Fitting a nanobody to a DUF1488 domain

A surface made largely of small and aliphatic side chains poses an awkward chemical problem: it offers few polar groups to steer a partner into place. The site considered here, on a DUF1488 domain-containing protein from Burkholderiales, combined a helical stretch with neighboring strands and loops, and held a few charged residues among the nonpolar ones. The binder was a 120-residue nanobody (VHH). Every structure and binding outcome below was computed, and nothing was measured.

Target sequence: MSNPPFFHDASGSVRFSVMVGGHPVAASIRRETLLYRFHTSENADPLETFGLHVEEIDAAVLRRLACGSPAPVMLREYDLAVAS

Starting nanobody: EVQLAESGGGLVEPGGSLRLSCAASGRIDDIVAVGWGRQAPGKQRELVATITSDGRIFYVDSVKGRFTISRDNAKNTVYLQMNSLKPEDTAVYYCNALIVLGSGRFSVSWGQGTQVTVSS

The predicted pose of the binder on its target:
Amino acid sequence: MSNPPFFHDASGSVRFSVMVGGHPVAASIRRETLLYRFHTSENADPLETFGLHVEEIDAAVLRRLACGSPAPVMLREYDLAVAS
Amino acid sequence: EVQLAESGGGLVEPGGSLRLSCAASGRIDDIVAVGWGRQAPGKQRELVATITSDGRIFYVDSVKGRFTISRDNAKNTVYLQMNSLKPEDTAVYYCNALIVLGSGRFSVSWGQGTQVTVSS
Repeated sequence: MSNPPFFHDASGSVRFSVMVGGHPVAASIRRETLLYRFHTSENADPLETFGLHVEEIDAAVLRRLACGSPAPVMLREYDLAVAS
Repeated sequence: EVQLAESGGGLVEPGGSLRLSCAASGRIDDIVAVGWGRQAPGKQRELVATITSDGRIFYVDSVKGRFTISRDNAKNTVYLQMNSLKPEDTAVYYCNALIVLGSGRFSVSWGQGTQVTVSS
């Protein structure tokens, strides 16, 4: 069982893992990336925002892995937004 | 190792439909996700749809509602149903597989591609 997500103050990121084929994959997402993608206030709790969008965030990690990115996967705004 | 064979590409009018197939063979037990990427001339390859071994499905926004990925486990085959095709969908479509190597490591295998052309 993977560790629960937590906010890492020094990096300003939520750290979490995604289960892929029974294997935990380490990942992270910056508070700023959560605010950008999900249009939350700067006062919003990043763990709460993460928890509301876990399916989309997990999908972004899987897409990065499928493109050959190594773990740990550090998500960027581009990983969550579709280029127009 | 894993081999992927794509089929089902072709020429279709705008608004038309095509169904792509990706048959997997070899060491398929280690595959944890299968998906489709595409590459238009002069552009970078983009991943458009993925289905995981546990059945989770992801699409990029540009194809949502028009493309459907599905899997037939008995045939080790993944399908991409492409409806409401647009000239912008013209590309070589590649199947890919995410393969677990162990110890948190993964590799990606790509097929050789099948051409899809949407033109009047």

Residues were numbered sequentially along each chain, without an antibody numbering scheme. Each trial altered the nanobody and was compared with the parent sequence, meaning the best design up to that point.

Trial 1 changed R to L at position 56 in CDR2, where the arginine formed a salt bridge with target D58. With this substitution, the binder was predicted to match the parent sequence. L56 rested against target L62, and binder D54 gained a hydrogen bond to the backbone of target G21. These contacts may have offset the lost bridge, or the bridge may have been worth little.

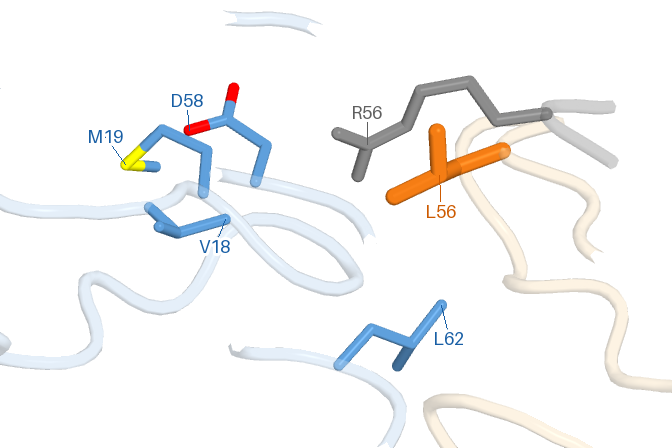
R to L at position 56 near target V18, M19, D58 and L62, with the old side chain gray, the new one orange and target residues blue. Here and below, any dashes link polar atoms that lie close in one sampled model; the text counts only contacts that most of the models share.

Trial 2 changed V to T at position 100 in CDR3, where the valine lay against target H23. The predicted effect on binding was neutral. Threonine, similar in shape but with a hydroxyl replacing a methyl, only grazed H23, suggesting that this contact contributed little.

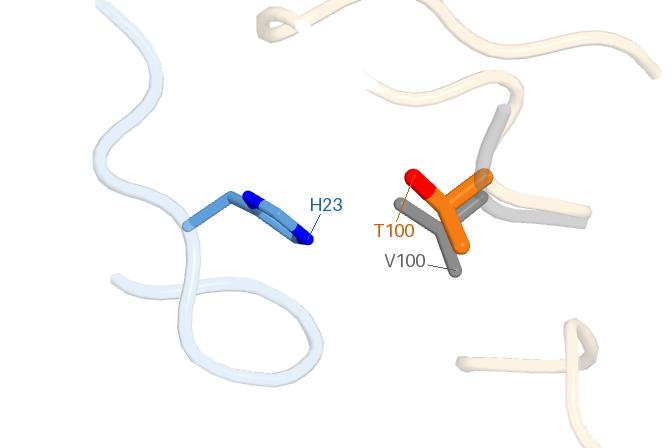
V to T at position 100, beside target H23.

Trial 3 changed I to L at position 99, a CDR3 residue without a stable target contact. As a variant of the parent sequence, it was modelled as an equally effective binder. Leucine made no lasting contact either, so exchanging isomers probably left the interface undisturbed.

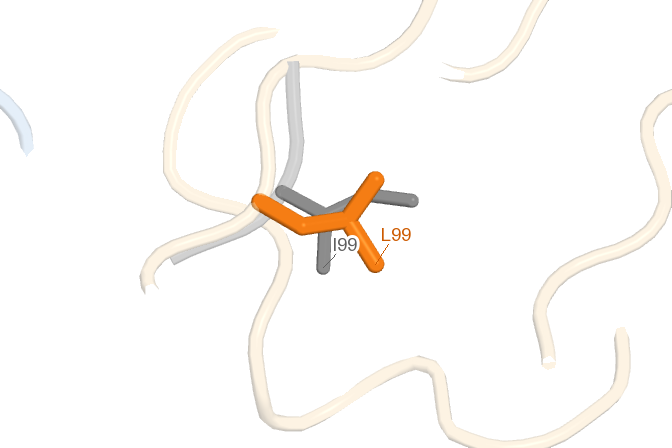
I to L at position 99, with no target residue close enough to show.

Trial 4 changed N to S at position 96 in CDR3, whose asparagine hydrogen-bonded to the backbone of target A66. The substitution was computed to be affinity-neutral. The shorter serine lost steady contact with the target. A hydrogen bond can yield little net benefit when water serves both partners nearly as well, which may have been the case here.

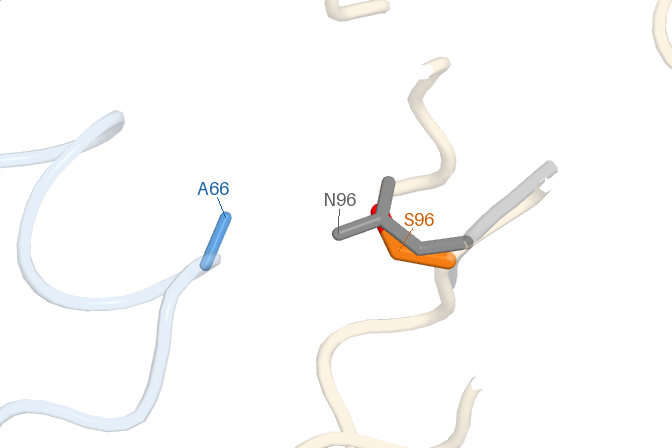
N to S at position 96, beside target A66.

Trial 5 changed R to N at position 56, again replacing the partner of target D58. The prediction: no change in binding. N56 had no persistent target contact, which strengthened the inference that the salt bridge was dispensable.

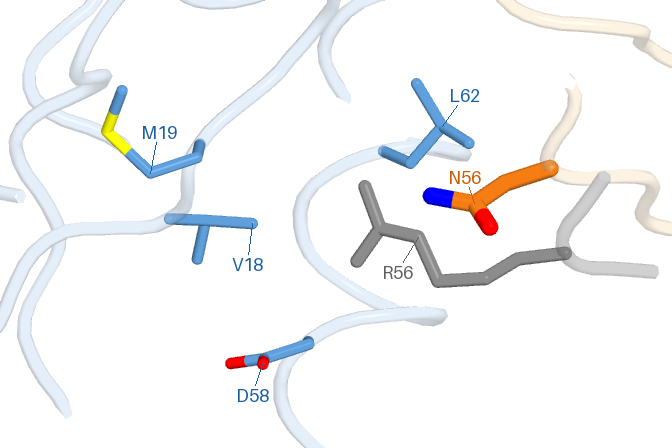
R to N at position 56, near target V18, M19, D58 and L62.

Trial 6 changed F to Y at position 106 in CDR3, where the ring sat against target V25. Predicted binding came out weaker than for the parent sequence. The variant could not be placed reliably on the target, so its contacts were unknown. Tyrosine adds only a hydroxyl, which may have been crowded or left without a partner in nonpolar surroundings.

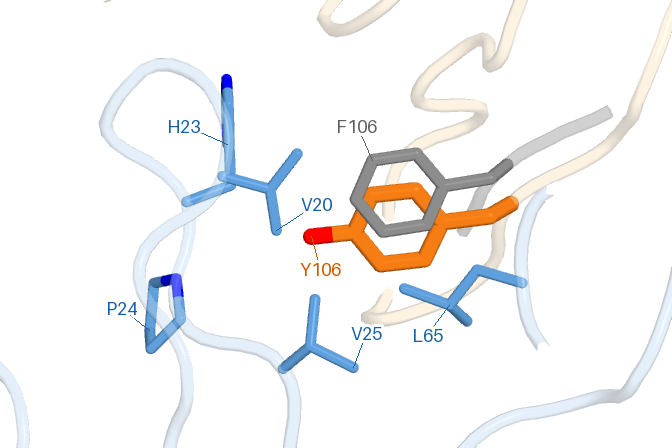
F to Y at position 106, near target V20, H23, P24, V25 and L65.

Trial 7 changed T to L at position 52 in CDR2, where the threonine touched target L62. In the model, the variant performed on a par with the parent sequence. L52 still met L62, while binder V60 and D61 picked up contacts with target V82 and A83, respectively. The contacts did not explain why these additions brought no benefit.

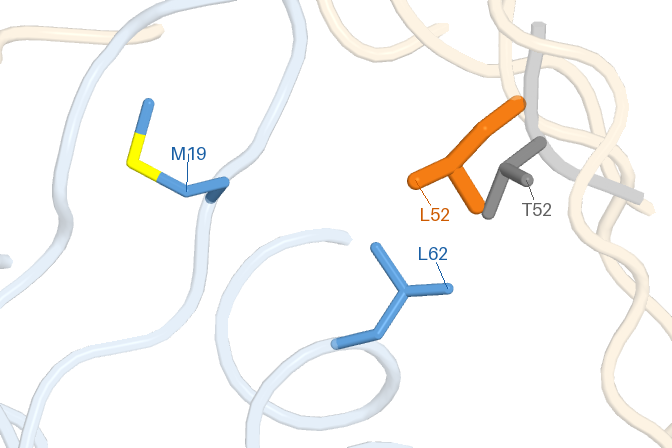
T to L at position 52, near target M19 and L62.

Trial 8 combined R to E at position 56, F to E at position 58 and L to M at position 98. The original residues had bridged to target D58, leaned on A59 and met L65, respectively. The effect on predicted binding was severely detrimental, and no dependable bound arrangement emerged. Glutamates near target D58 could have been repelled, and charge would poorly replace a ring against alanine. Methionine might also have fitted badly, so no single substitution could be blamed.

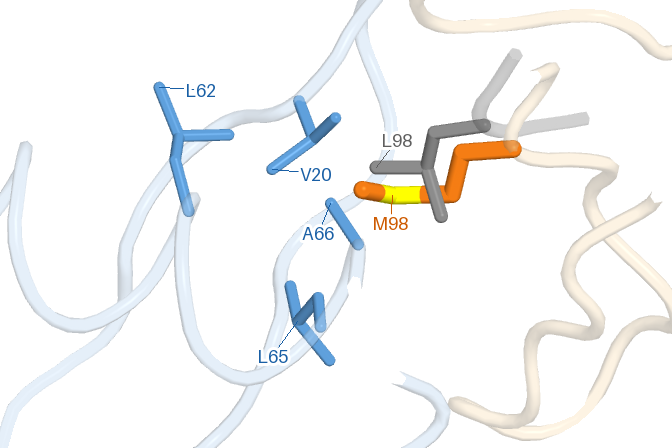
L to M at position 98, near target V20, L62, L65 and A66.

Trial 9 changed V to I at position 32 in CDR1 of the still unaltered starting design, where valine contacted target V20 and G21. The variant was predicted to be a stronger binder and became the parent sequence. I32 lay against V20. Elsewhere, binder T52 reached target V20, D54 hydrogen-bonded to the G21 backbone, and F106 gained target L65. The extra carbon plausibly filled space and settled the neighboring loops. The D54 bond alone was an unlikely explanation, since it had also appeared in trial 1.

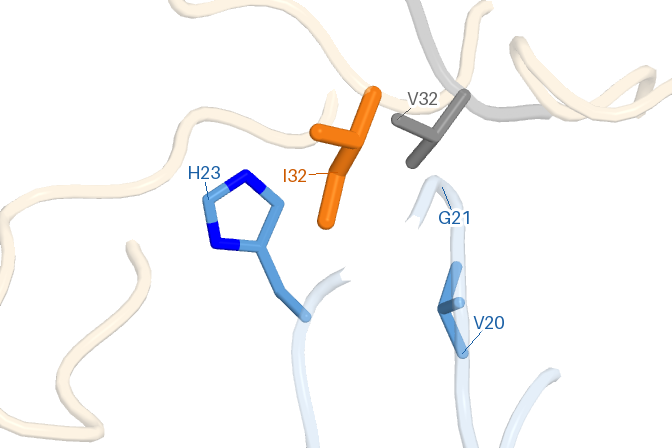
V to I at position 32, near target V20, G21 and H23.

Trial 10 changed G to N at position 104 in CDR3, where glycine only brushed target A71. This was computed to be an affinity-enhancing substitution, and it joined I32 in the parent sequence. N104 hydrogen-bonded to the backbone of target A26 and sat against A71. The likely lesson was that a strand with nonpolar side chains can still offer polar backbone groups to a well-placed partner.

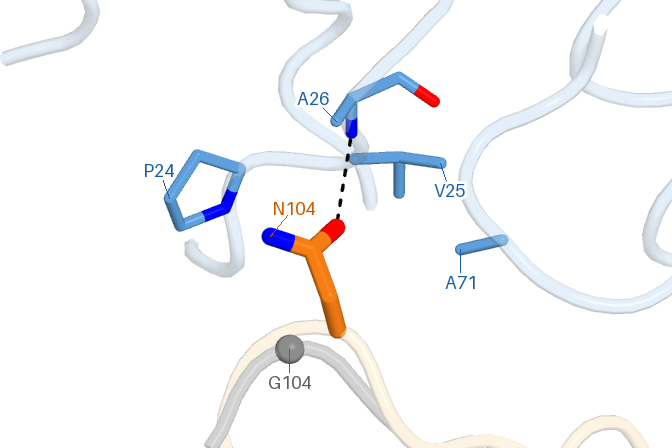
G to N at position 104, near target P24, V25, A26 and A71.

Trial 11 changed I to T at position 28, a CDR1 residue with no sustained target contact. The modelled result: binding essentially unchanged. T28 also stayed clear of the target, so its added polarity presumably did not affect the interface.

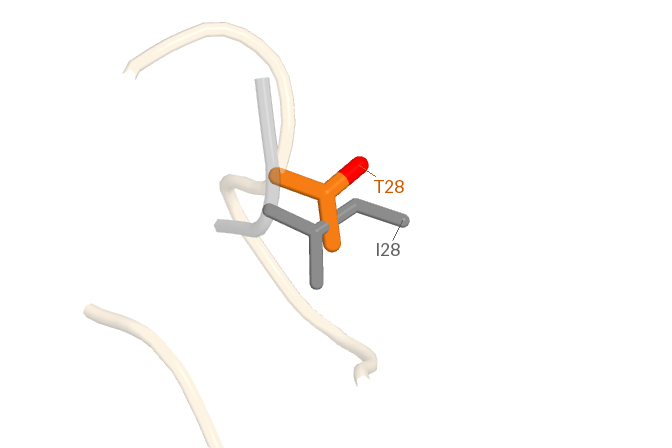
I to T at position 28, with no target residue close enough to show.

Trial 12 changed F to S at position 106, whose ring by now contacted target V25, L65 and A71. Computed binding came out far weaker than for the parent sequence, and the position of the binder on the target was uncertain. Serine probably left a hydrophobic patch uncovered. Together with the tyrosine result, this suggested a need for both bulk and a wholly nonpolar side chain.

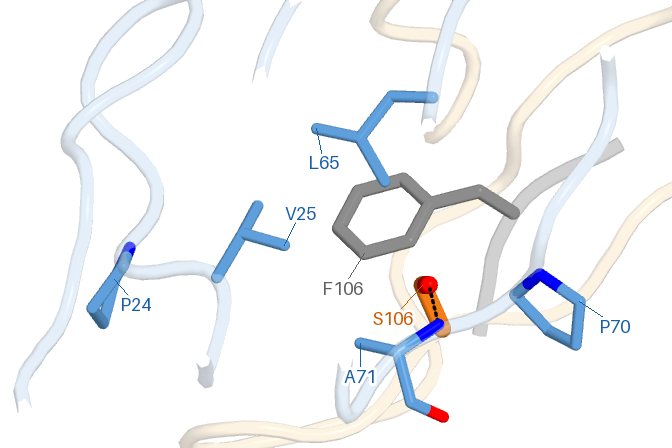
F to S at position 106, near target P24, V25, L65, P70 and A71.

Trial 13 changed L to F at position 98 in CDR3, where leucine nestled against target L65. With phenylalanine in place, the binder was predicted to fall far short of the parent sequence. No trustworthy complex was obtained. Both residues are hydrophobic, so shape was the likelier problem: a broad, rigid ring may not have fitted a space that suited leucine.

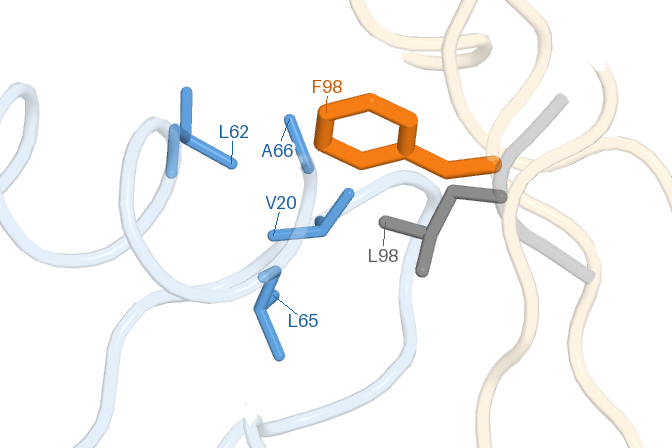
L to F at position 98, near target V20, L62, L65 and A66.

Trial 14 changed R to Q at position 56, where the arginine in the current parent hydrogen-bonded to the backbone of target M19. The expected effect on binding was neutral. Q56 only skimmed M19. With leucine, asparagine and glutamine all tolerated, neither of the arginine's polar interactions appeared essential.

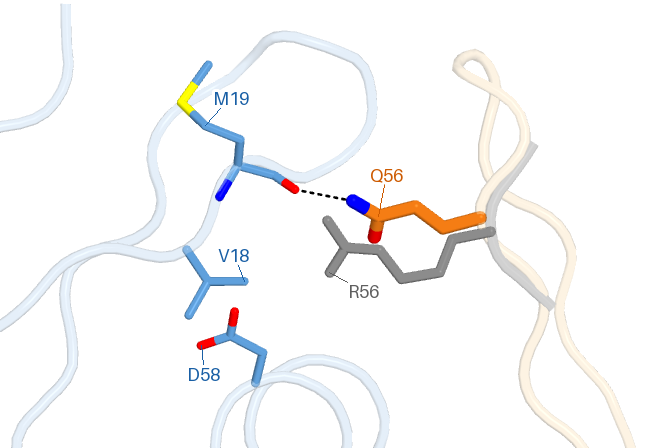
R to Q at position 56, near target V18, M19 and D58.

Trial 15 combined F to L at position 58 in CDR2 with I to R at position 99 and S to I at position 103 in CDR3. F58 was by then only marginally touching target A59, and the other two had no stable target contacts. The variant was modelled as a stronger binder, and all three substitutions entered the parent sequence. L58 lay against target A59 and L62, binder T50 also reached L62, and R56 lost its bond to M19. R99 and I103 made no lasting target contact. A closer fit along the helix was a plausible reason, but no variant isolated L58, and indirect effects from CDR3 remained possible.

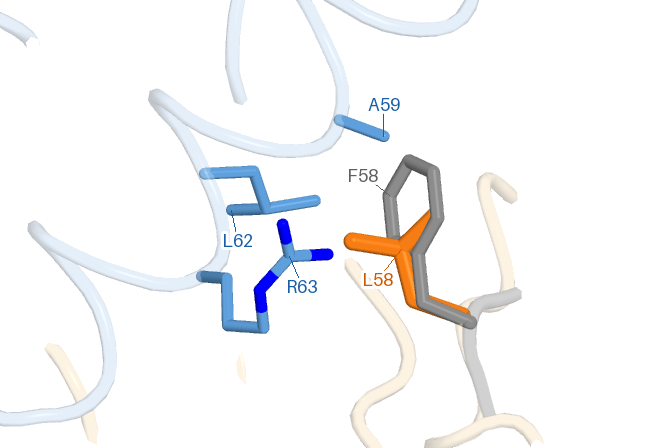
F to L at position 58, near target A59, L62 and R63.

Trial 16 changed I to T at position 28 in the updated parent, where isoleucine still had no steady hold on the target. The substitution was again predicted to be affinity-neutral and was not kept. T28 remained unengaged, consistent with a position outside the interface.

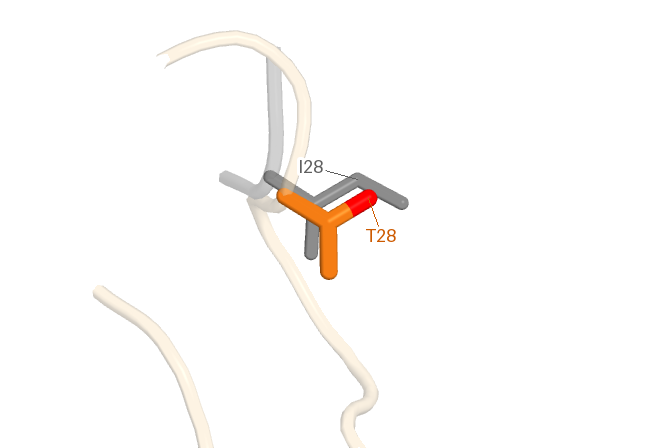
I to T at position 28, with no target residue near enough to be drawn.

The best design overall came from trial 15 and carried I32, L58, R99, I103 and N104. It was predicted to bind far better than the starting nanobody, and its interface was modelled with confidence.

Final nanobody: EVQLAESGGGLVEPGGSLRLSCAASGRIDDIIAVGWGRQAPGKQRELVATITSDGRILYVDSVKGRFTISRDNAKNTVYLQMNSLKPEDTAVYYCNALRVLGINRFSVSWGQGTQVTVSS

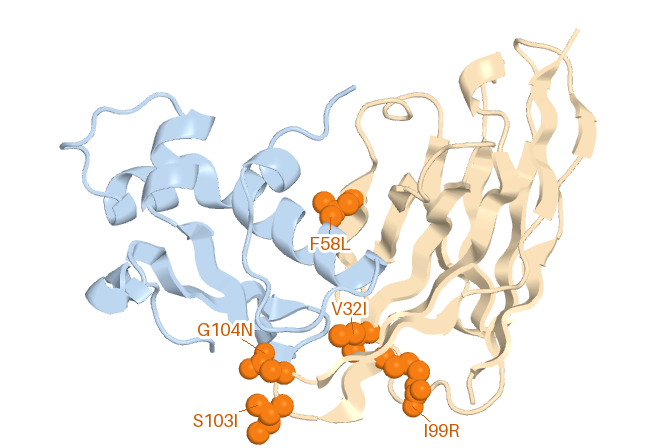
The final complex, with the target pale blue, the binder pale orange and the side chains that differ from the start as orange spheres.

Taken together, the predictions favored closely fitted nonpolar side chains on this target. Binder F106 over target V25, L65 and A71, and L98 against L65, appeared to carry the interface, with phenylalanine preferred at the former and leucine at the latter. Isoleucine was favored at position 32 against target V20, and asparagine at position 104, within reach of the A26 backbone. Leucine at position 58 suited target A59 and L62, although its benefit was seen only in combination. Framework residues L47 and W110 covered the end of the helix around target C67 but were never varied.

The models tolerated the individual substitutions tried at binder positions 28, 52, 56, 96, 99 and 100, and gave little reason to preserve the salt bridge to target D58. They argued against a hydroxyl-bearing or small residue at position 106, an aromatic ring at position 98 and, more tentatively, acidic residues at positions 56 and 58.